Side-chain substitutions in a nanobody against an EF-Tu C-terminal domain protein

The nanobody covers a surface of loops and short stretches of strand, where hydrophobic side chains lie among polar and charged ones. This surface belongs to a Chryseobacterium protein containing a translation elongation factor EFTu/EF1A C-terminal domain. All structures and outcomes are computed, not measured: each effect comes from comparing predicted interfaces.

Target sequence: MEKHLLHFKAQINYFSTERGGLITPVSTGYRSEIKFPFELNSYIAIQNFADTDLIFPGDLASVNITLMNAEPFLEKLYKGMDFQLSDNSGIIADGIVTEVYKG

Starting nanobody: EVQLVESGGGLVQPGRSLTLSCAASGFIDDSDLLGWYRQAPGKQRELVALIIVGRTMYADSVKGRFTISRDNAKNSIYLQMNSLRPEDTALYYCAKLPPDDNGNFDEDAAYWGQGTQVTVSS

Computed backbone of the complex, before any changes:
Amino acid sequence: MEKHLLHFKAQINYFSTERGGLITPVSTGYRSEIKFPFELNSYIAIQNFADTDLIFPGDLASVNITLMNAEPFLEKLYKGMDFQLSDNSGIIADGIVTEVYKG
Amino acid sequence: EVQLVESGGGLVQPGRSLTLSCAASGFIDDSDLLGWYRQAPGKQRELVALIIVGRTMYADSVKGRFTISRDNAKNSIYLQMNSLRPEDTALYYCAKLPPDDNGNFDEDAAYWGQGTQVTVSS
Repeated sequence: MEKHLLHFKAQINYFSTERGGLITPVSTGYRSEIKFPFELNSYIAIQNFADTDLIFPGDLASVNITLMNAEPFLEKLYKGMDFQLSDNSGIIADGIVTEVYKG
Repeated sequence: EVQLVESGGGLVQPGRSLTLSCAASGFIDDSDLLGWYRQAPGKQRELVALIIVGRTMYADSVKGRFTISRDNAKNSIYLQMNSLRPEDTALYYCAKLPPDDNGNFDEDAAYWGQGTQVTVSS
């Protein structure tokens, strides 16, 4: 599926390269692993940047998130929920849910 | 297909300046991430500076000393290197990193020039 429903909005702090975060900018639609506290499963988060086409290492951004294959988990989302994003080199960002969309 | 040719390298004393140029002989899209990387002997290639529409990014070791710029009319990018230090000694590469389907700019898919040597020594 190329078009995905938005599940929540979050404020995300993308770590700088020096902190082991992103190495290059990423474009809207960026896909990374997401993990929530106390949740055994991880998911893929499609990150749609609300106010820009690009995120650079070290940016703080408001991001719309679509979770892939996460249907049973969606009802657990709440405003203020913490999470981490990661790629193959490790944790690249942390974030806080700011709005949960009804779907 | 794009071909990238770097120039402007040389031997300079510490504290001096150099300008590197990279001429492209093919299409460069506004969505392409362009940049300079360098590789010192015995080290891995490392990012120096990136430029994409309206934004630049620098490695911490060069912030305040190096400036990347782009001249679309000449299909070229430049690296102004001020206050050069011996640790800046490296082979400098121009790169074009096209975006992939997952929102990444993958160095493994990049187009690279052959490099221009910068040597900073007394």

Numbering runs sequentially along each chain, with no antibody scheme. Every substitution is in the binder, and each design is built on and compared with the template, the best design so far.

1. Histidine in place of Arg55, in CDR2, gives a poorer predicted binder. Arginine rests against target Phe56 and forms a salt bridge with target Asp59, whereas this design cannot be placed confidently on the target. Histidine, shorter and mostly uncharged, probably suits this partly acidic site less well.

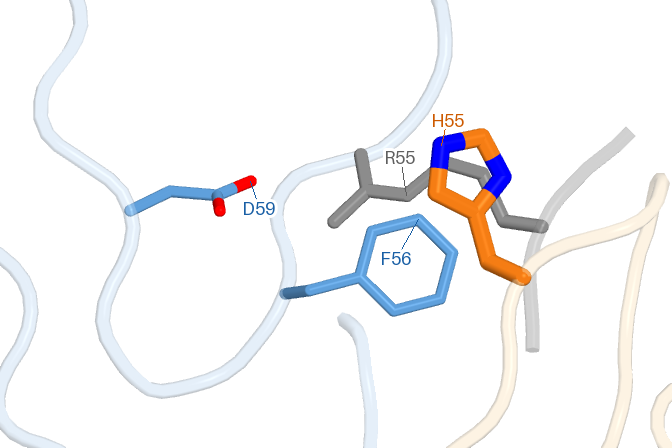
Histidine (orange) in place of Arg55 (gray), with target Phe56 and Asp59 in blue. Dashes in these pictures mark polar contacts in a single prediction; only those that persist from model to model count as bonds in the text.

2. Lysine in place of Leu33, with glycine in place of Glu107, is predicted to be strongly deleterious. In the template, Leu33 of CDR1 touches target Pro25, while Glu107 of CDR3 has no lasting contact. No reliable pose emerges. Burying a charge against proline may be costly, but the two effects cannot be separated.

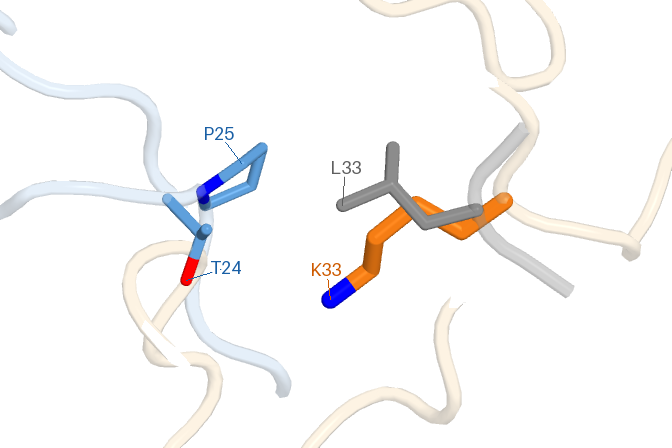
Lysine in place of Leu33, overlaid on the template's pose, near target Thr24 and Pro25.

3. Lysine in place of Arg55 and glutamine in place of Leu97 make a poorer predicted binder. The pose becomes uncertain, and with it the contacts to target Phe56 and Asp59. Leu97 has no steady target contact but might support CDR3, so either substitution could be responsible.

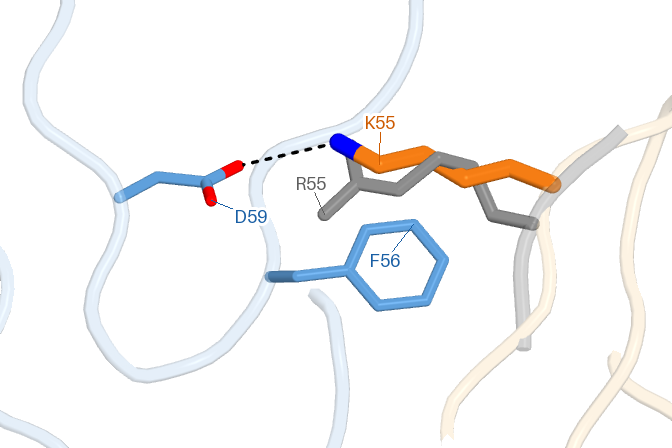
Lysine in place of Arg55, with target Phe56 and Asp59.

4. With leucine in place of Arg55, the design is a much poorer predicted binder. It has no dependable placement on the target. Leucine could in principle lie against target Phe56, but offers no charge to complement target Asp59, which may explain the loss.

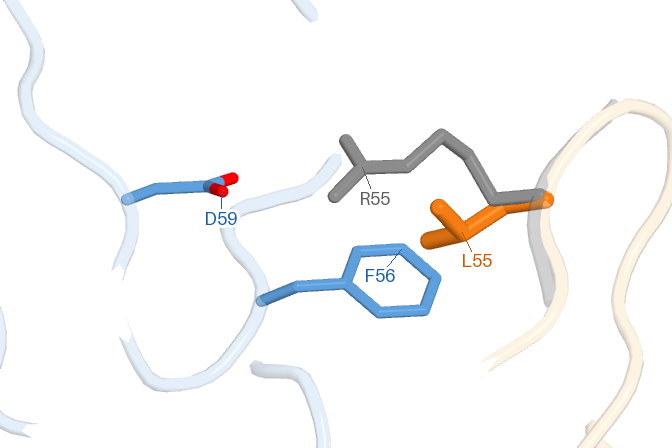
Leucine in place of Arg55, overlaid on the template's pose, near target Phe56 and Asp59.

5. Tryptophan in place of Met57, together with phenylalanine in place of Gly103, is predicted to be highly deleterious. Met57 of CDR2 fits against target Pro25 and Pro57, and Gly103 of CDR3 shares a backbone hydrogen bond with target Ser27. The new complex cannot be modelled confidently, perhaps because one or both rings crowd the interface.

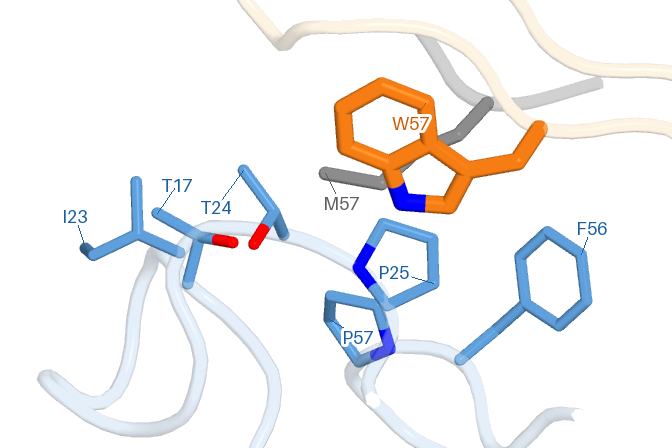
Tryptophan in place of Met57, with target residues including Pro25, Phe56 and Pro57.

6. Arginine in place of Asn104, in CDR3, is predicted to be beneficial. Asparagine simply leans on target Tyr30. Arginine keeps that contact, hydrogen-bonds to the same tyrosine and forms a salt bridge with target Asp87, so its reach and polar tip probably account for the gain. This design becomes the template.

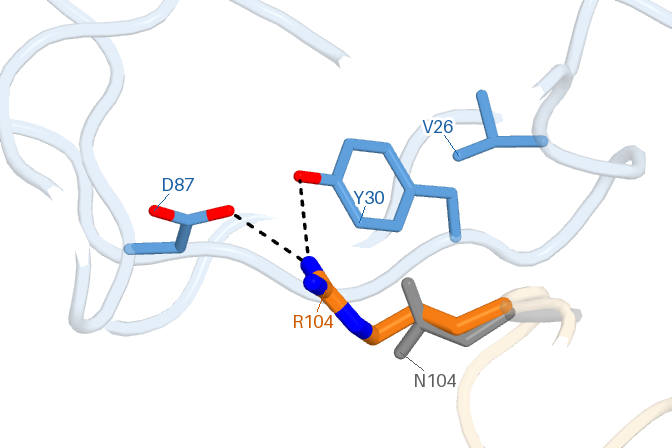
Arginine in place of Asn104, with target Val26, Tyr30 and Asp87.

7. Phenylalanine in place of Pro99, in CDR3, yields a poorer predicted binder. Unlike proline, the aromatic ring reaches target Pro25, Val26, Ser27 and Leu54. However, binder Phe105 shifts from target Pro25 and Val26 to target Thr24, and binder Met57 loses target Pro25. The displaced packing may outweigh what is added.

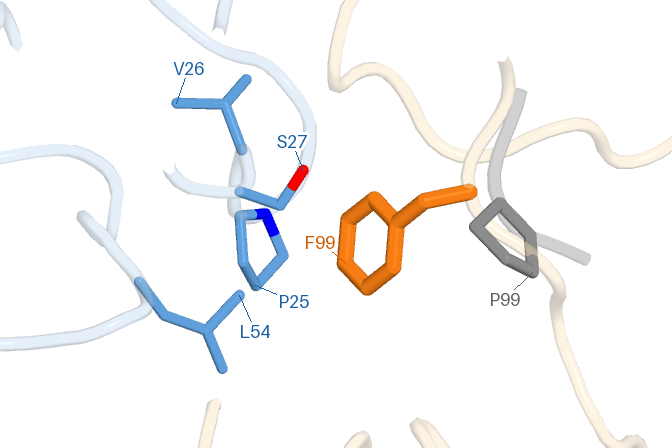
Phenylalanine in place of Pro99, with target Pro25, Val26, Ser27 and Leu54.

8. Lysine in place of Arg55, now alone, is predicted to be neutral. Contact with target Phe56 survives, though the salt bridge goes and binder Phe105 leaves target Val26. A long, positive side chain therefore seems sufficient here, even without a direct ion pair. The template keeps arginine.

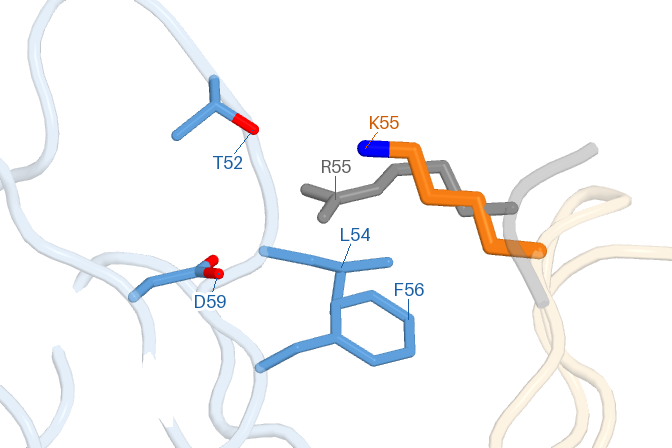
Lysine in place of Arg55, with target Thr52, Leu54, Phe56 and Asp59.

9. Glutamine in place of Pro98 and phenylalanine in place of Pro99 give a much better predicted binder, the new template. Phe99 again covers target Pro25, Val26, Ser27 and Leu54. Binder Leu33 takes over target Leu54 from binder Ile52 and Val53, and binder Leu50 gains target Pro25. Binder Arg104 trades its salt bridge for a hydrogen bond to the backbone of target Arg31. Only Gln98 distinguishes this from design 7, and like the proline it makes no steady contact. It plausibly frees the loop to seat the neighbouring ring.

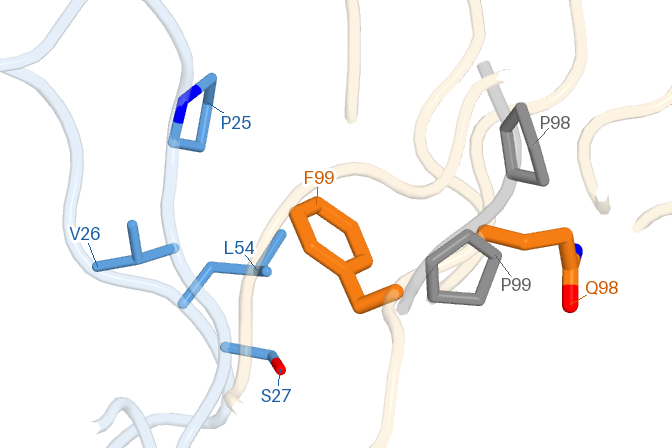
Glutamine and phenylalanine in place of Pro98 and Pro99, with target Pro25, Val26, Ser27 and Leu54.

10. Serine in place of Arg55, with threonine in place of Phe99, is predicted to be severely deleterious. No trustworthy pose remains. These small polar residues presumably cannot replace arginine at target Phe56 and Asp59, or the ring on the patch around target Pro25, though their separate costs are unknown.

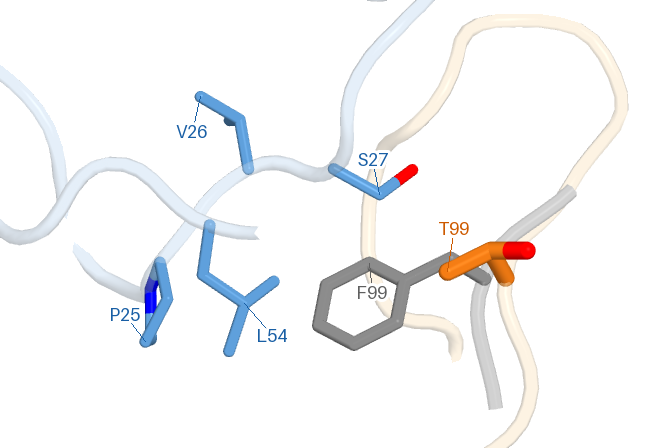
Threonine in place of Phe99, with target Pro25, Val26, Ser27 and Leu54.

11. Glycine in place of Arg104 makes a poorer predicted binder. It only grazes target Tyr30, and the hydrogen bond to the backbone of target Arg31 disappears. This supports the value of a long hydrogen-bond donor here.

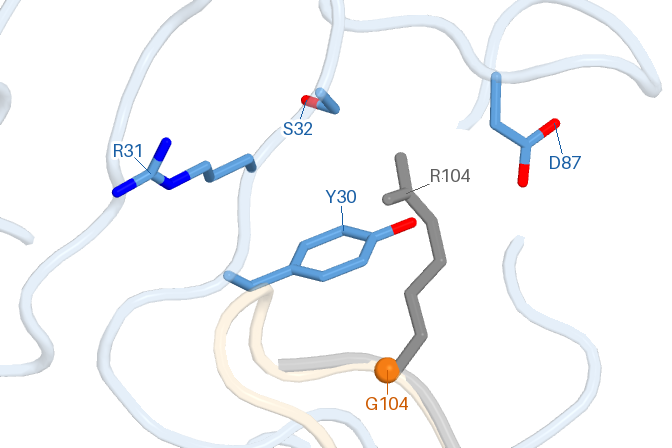
Glycine in place of Arg104, with target Tyr30, Arg31, Ser32 and Asp87.

12. For tryptophan in place of Phe99, the predicted effect is strongly deleterious. Tryptophan touches the same target residues, but binder Leu33 loses target Pro25 and Leu54, and binder Leu50 also loses target Pro25. The larger ring appears to hold its neighbours off the surface.

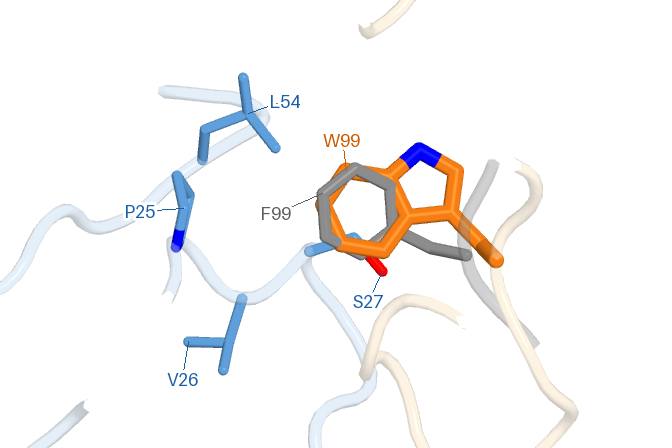
Tryptophan in place of Phe99, with target Pro25, Val26, Ser27 and Leu54.

13. Isoleucine in place of Leu33 and valine in place of Asn102 produce a far poorer predicted binder. Ile33 still meets target Pro25 and Leu54, and Val102 in CDR3 retains the packing and backbone hydrogen bond with target Arg31. Binder Arg104 loses its bond to that residue, but the contacts hardly explain so large a drop.

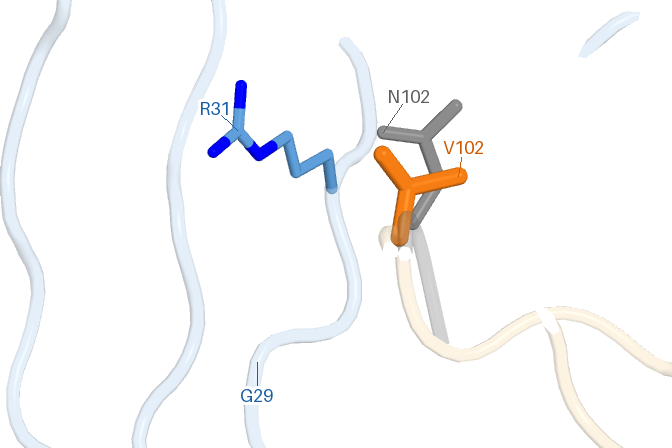
Valine in place of Asn102, with target Gly29 and Arg31.

14. Tryptophan in place of Arg55 is predicted to be highly deleterious. The ring spreads over target Thr24, Pro25, Phe56 and Pro57, giving up the salt bridge to target Asp59. Binder Ile52 and Arg104 regain target Leu54 and Asp87 respectively, but binder Leu33 and Leu50 lose their packing. Lost charge and added bulk may both matter.

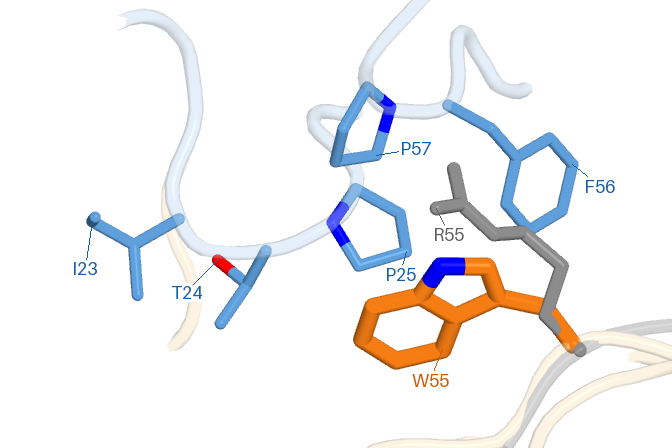
Tryptophan in place of Arg55, with the template overlaid on the new pose, near target Thr24, Pro25, Phe56 and Pro57.

15. Asparagine in place of Ile52, with tyrosine in place of Phe99, is predicted to be neutral, and the template stands. Ile52 of CDR2 sits against target Phe56, whereas asparagine merely brushes it and target Leu54. Tyrosine preserves the ring's contacts and adds a hydrogen bond to the backbone of target Pro25. Both may be tolerated, or their effects may cancel.

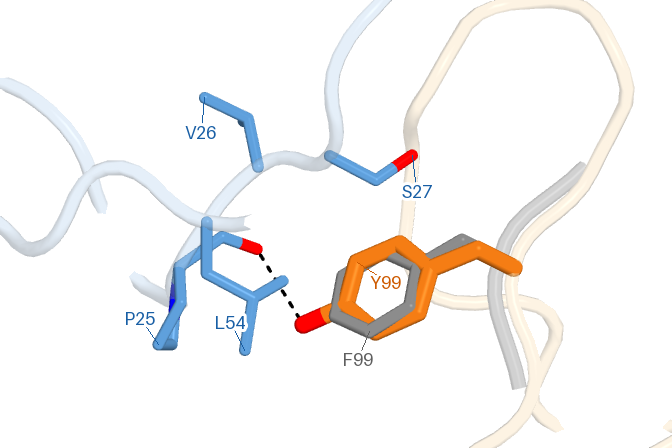
Tyrosine in place of Phe99, with target Pro25, Val26, Ser27 and Leu54.

16. Asparagine in place of Ile52, this time with aspartate in place of Arg104, gives a poorer predicted binder. Asn52 cedes target Phe56 to binder Leu33, and binder Lys63 loses its salt bridge to target Glu18. Aspartate touches target Tyr30 but cannot donate the bond to target Arg31, and target Asp87 might repel it. Neither substitution is isolated.

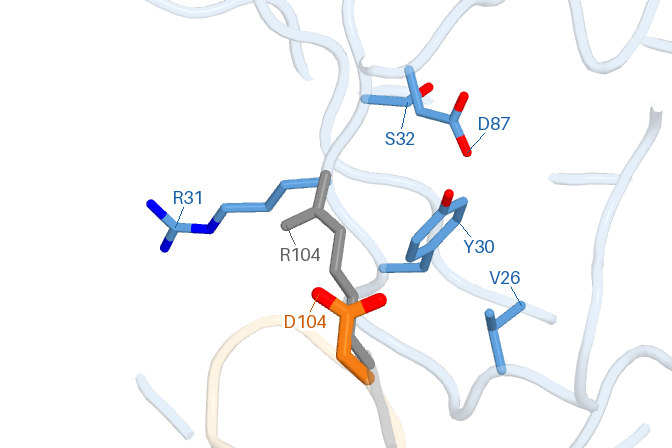
Aspartate in place of Arg104, with target residues including Tyr30, Arg31 and Asp87.

17. Together, alanine in place of Phe99 and glycine in place of Asn102 are predicted to be deleterious. Alanine scarcely reaches target Ser27, while binder Phe105 returns to target Pro25 and Val26, perhaps compensating in part. Gly102 keeps the backbone bond to target Arg31 without the packing, and binder Arg104 loses its bond there. Either substitution may contribute.

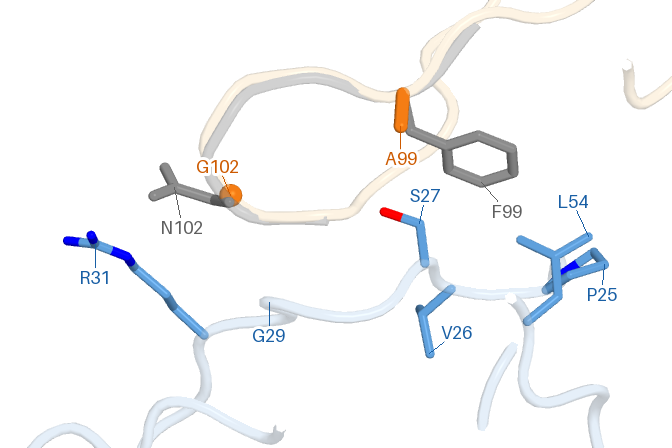
Alanine and glycine in place of Phe99 and Asn102, with target residues including Pro25, Ser27 and Arg31.

18. With methionine in place of Gly103, the design is a poorer predicted binder. The backbone bond to target Ser27 persists, and the side chain adds packing against target Ser27, Gly29 and Tyr30. Yet binder Phe99 loses target Pro25 and binder Lys63 loses target Glu18, suggesting that the bulk shifts the nanobody.

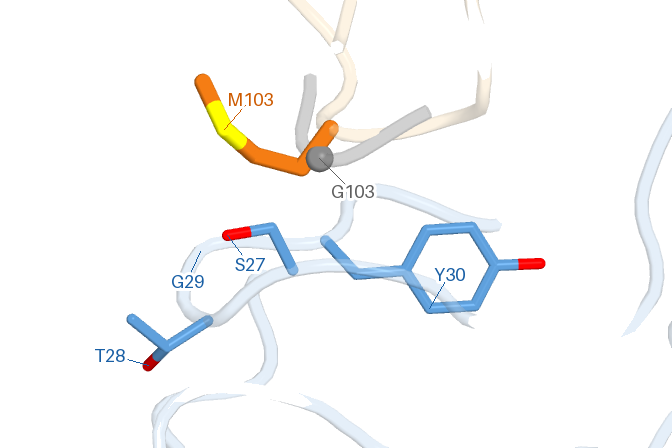
Methionine in place of Gly103, with target Ser27, Thr28, Gly29 and Tyr30.

The best overall is design 9, a much better predicted binder than the start. It carries glutamine in place of Pro98, phenylalanine in place of Pro99 and arginine in place of Asn104.

Final sequence: EVQLVESGGGLVQPGRSLTLSCAASGFIDDSDLLGWYRQAPGKQRELVALIIVGRTMYADSVKGRFTISRDNAKNSIYLQMNSLRPEDTALYYCAKLQFDDNGRFDEDAAYWGQGTQVTVSS

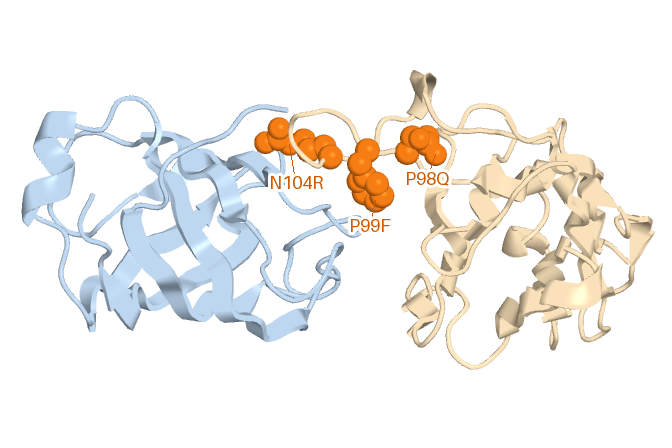
The final complex, target pale blue and binder pale orange, with side chains that differ from the start as orange spheres.

The predictions favor a binder that covers the hydrophobic patch of target Pro25, Val26 and Leu54 with phenylalanine, or possibly tyrosine, at position 99, supported by binder Leu33, Leu50 and Met57. That ring helps with glutamine at position 98 but not with proline. They also favor a long, positive side chain at binder position 55, beside target Phe56 and Asp59, and arginine at 104, against target Tyr30 and Arg31. Binder Asn102 and Gly103 supply backbone hydrogen bonds and are best retained.

The predictions disfavor uncharged replacements at binder position 55, removal of the side chain at 104, tryptophan at 99 and bulk at 103. On this surface, a larger side chain that gains contacts often does so at its neighbours' expense.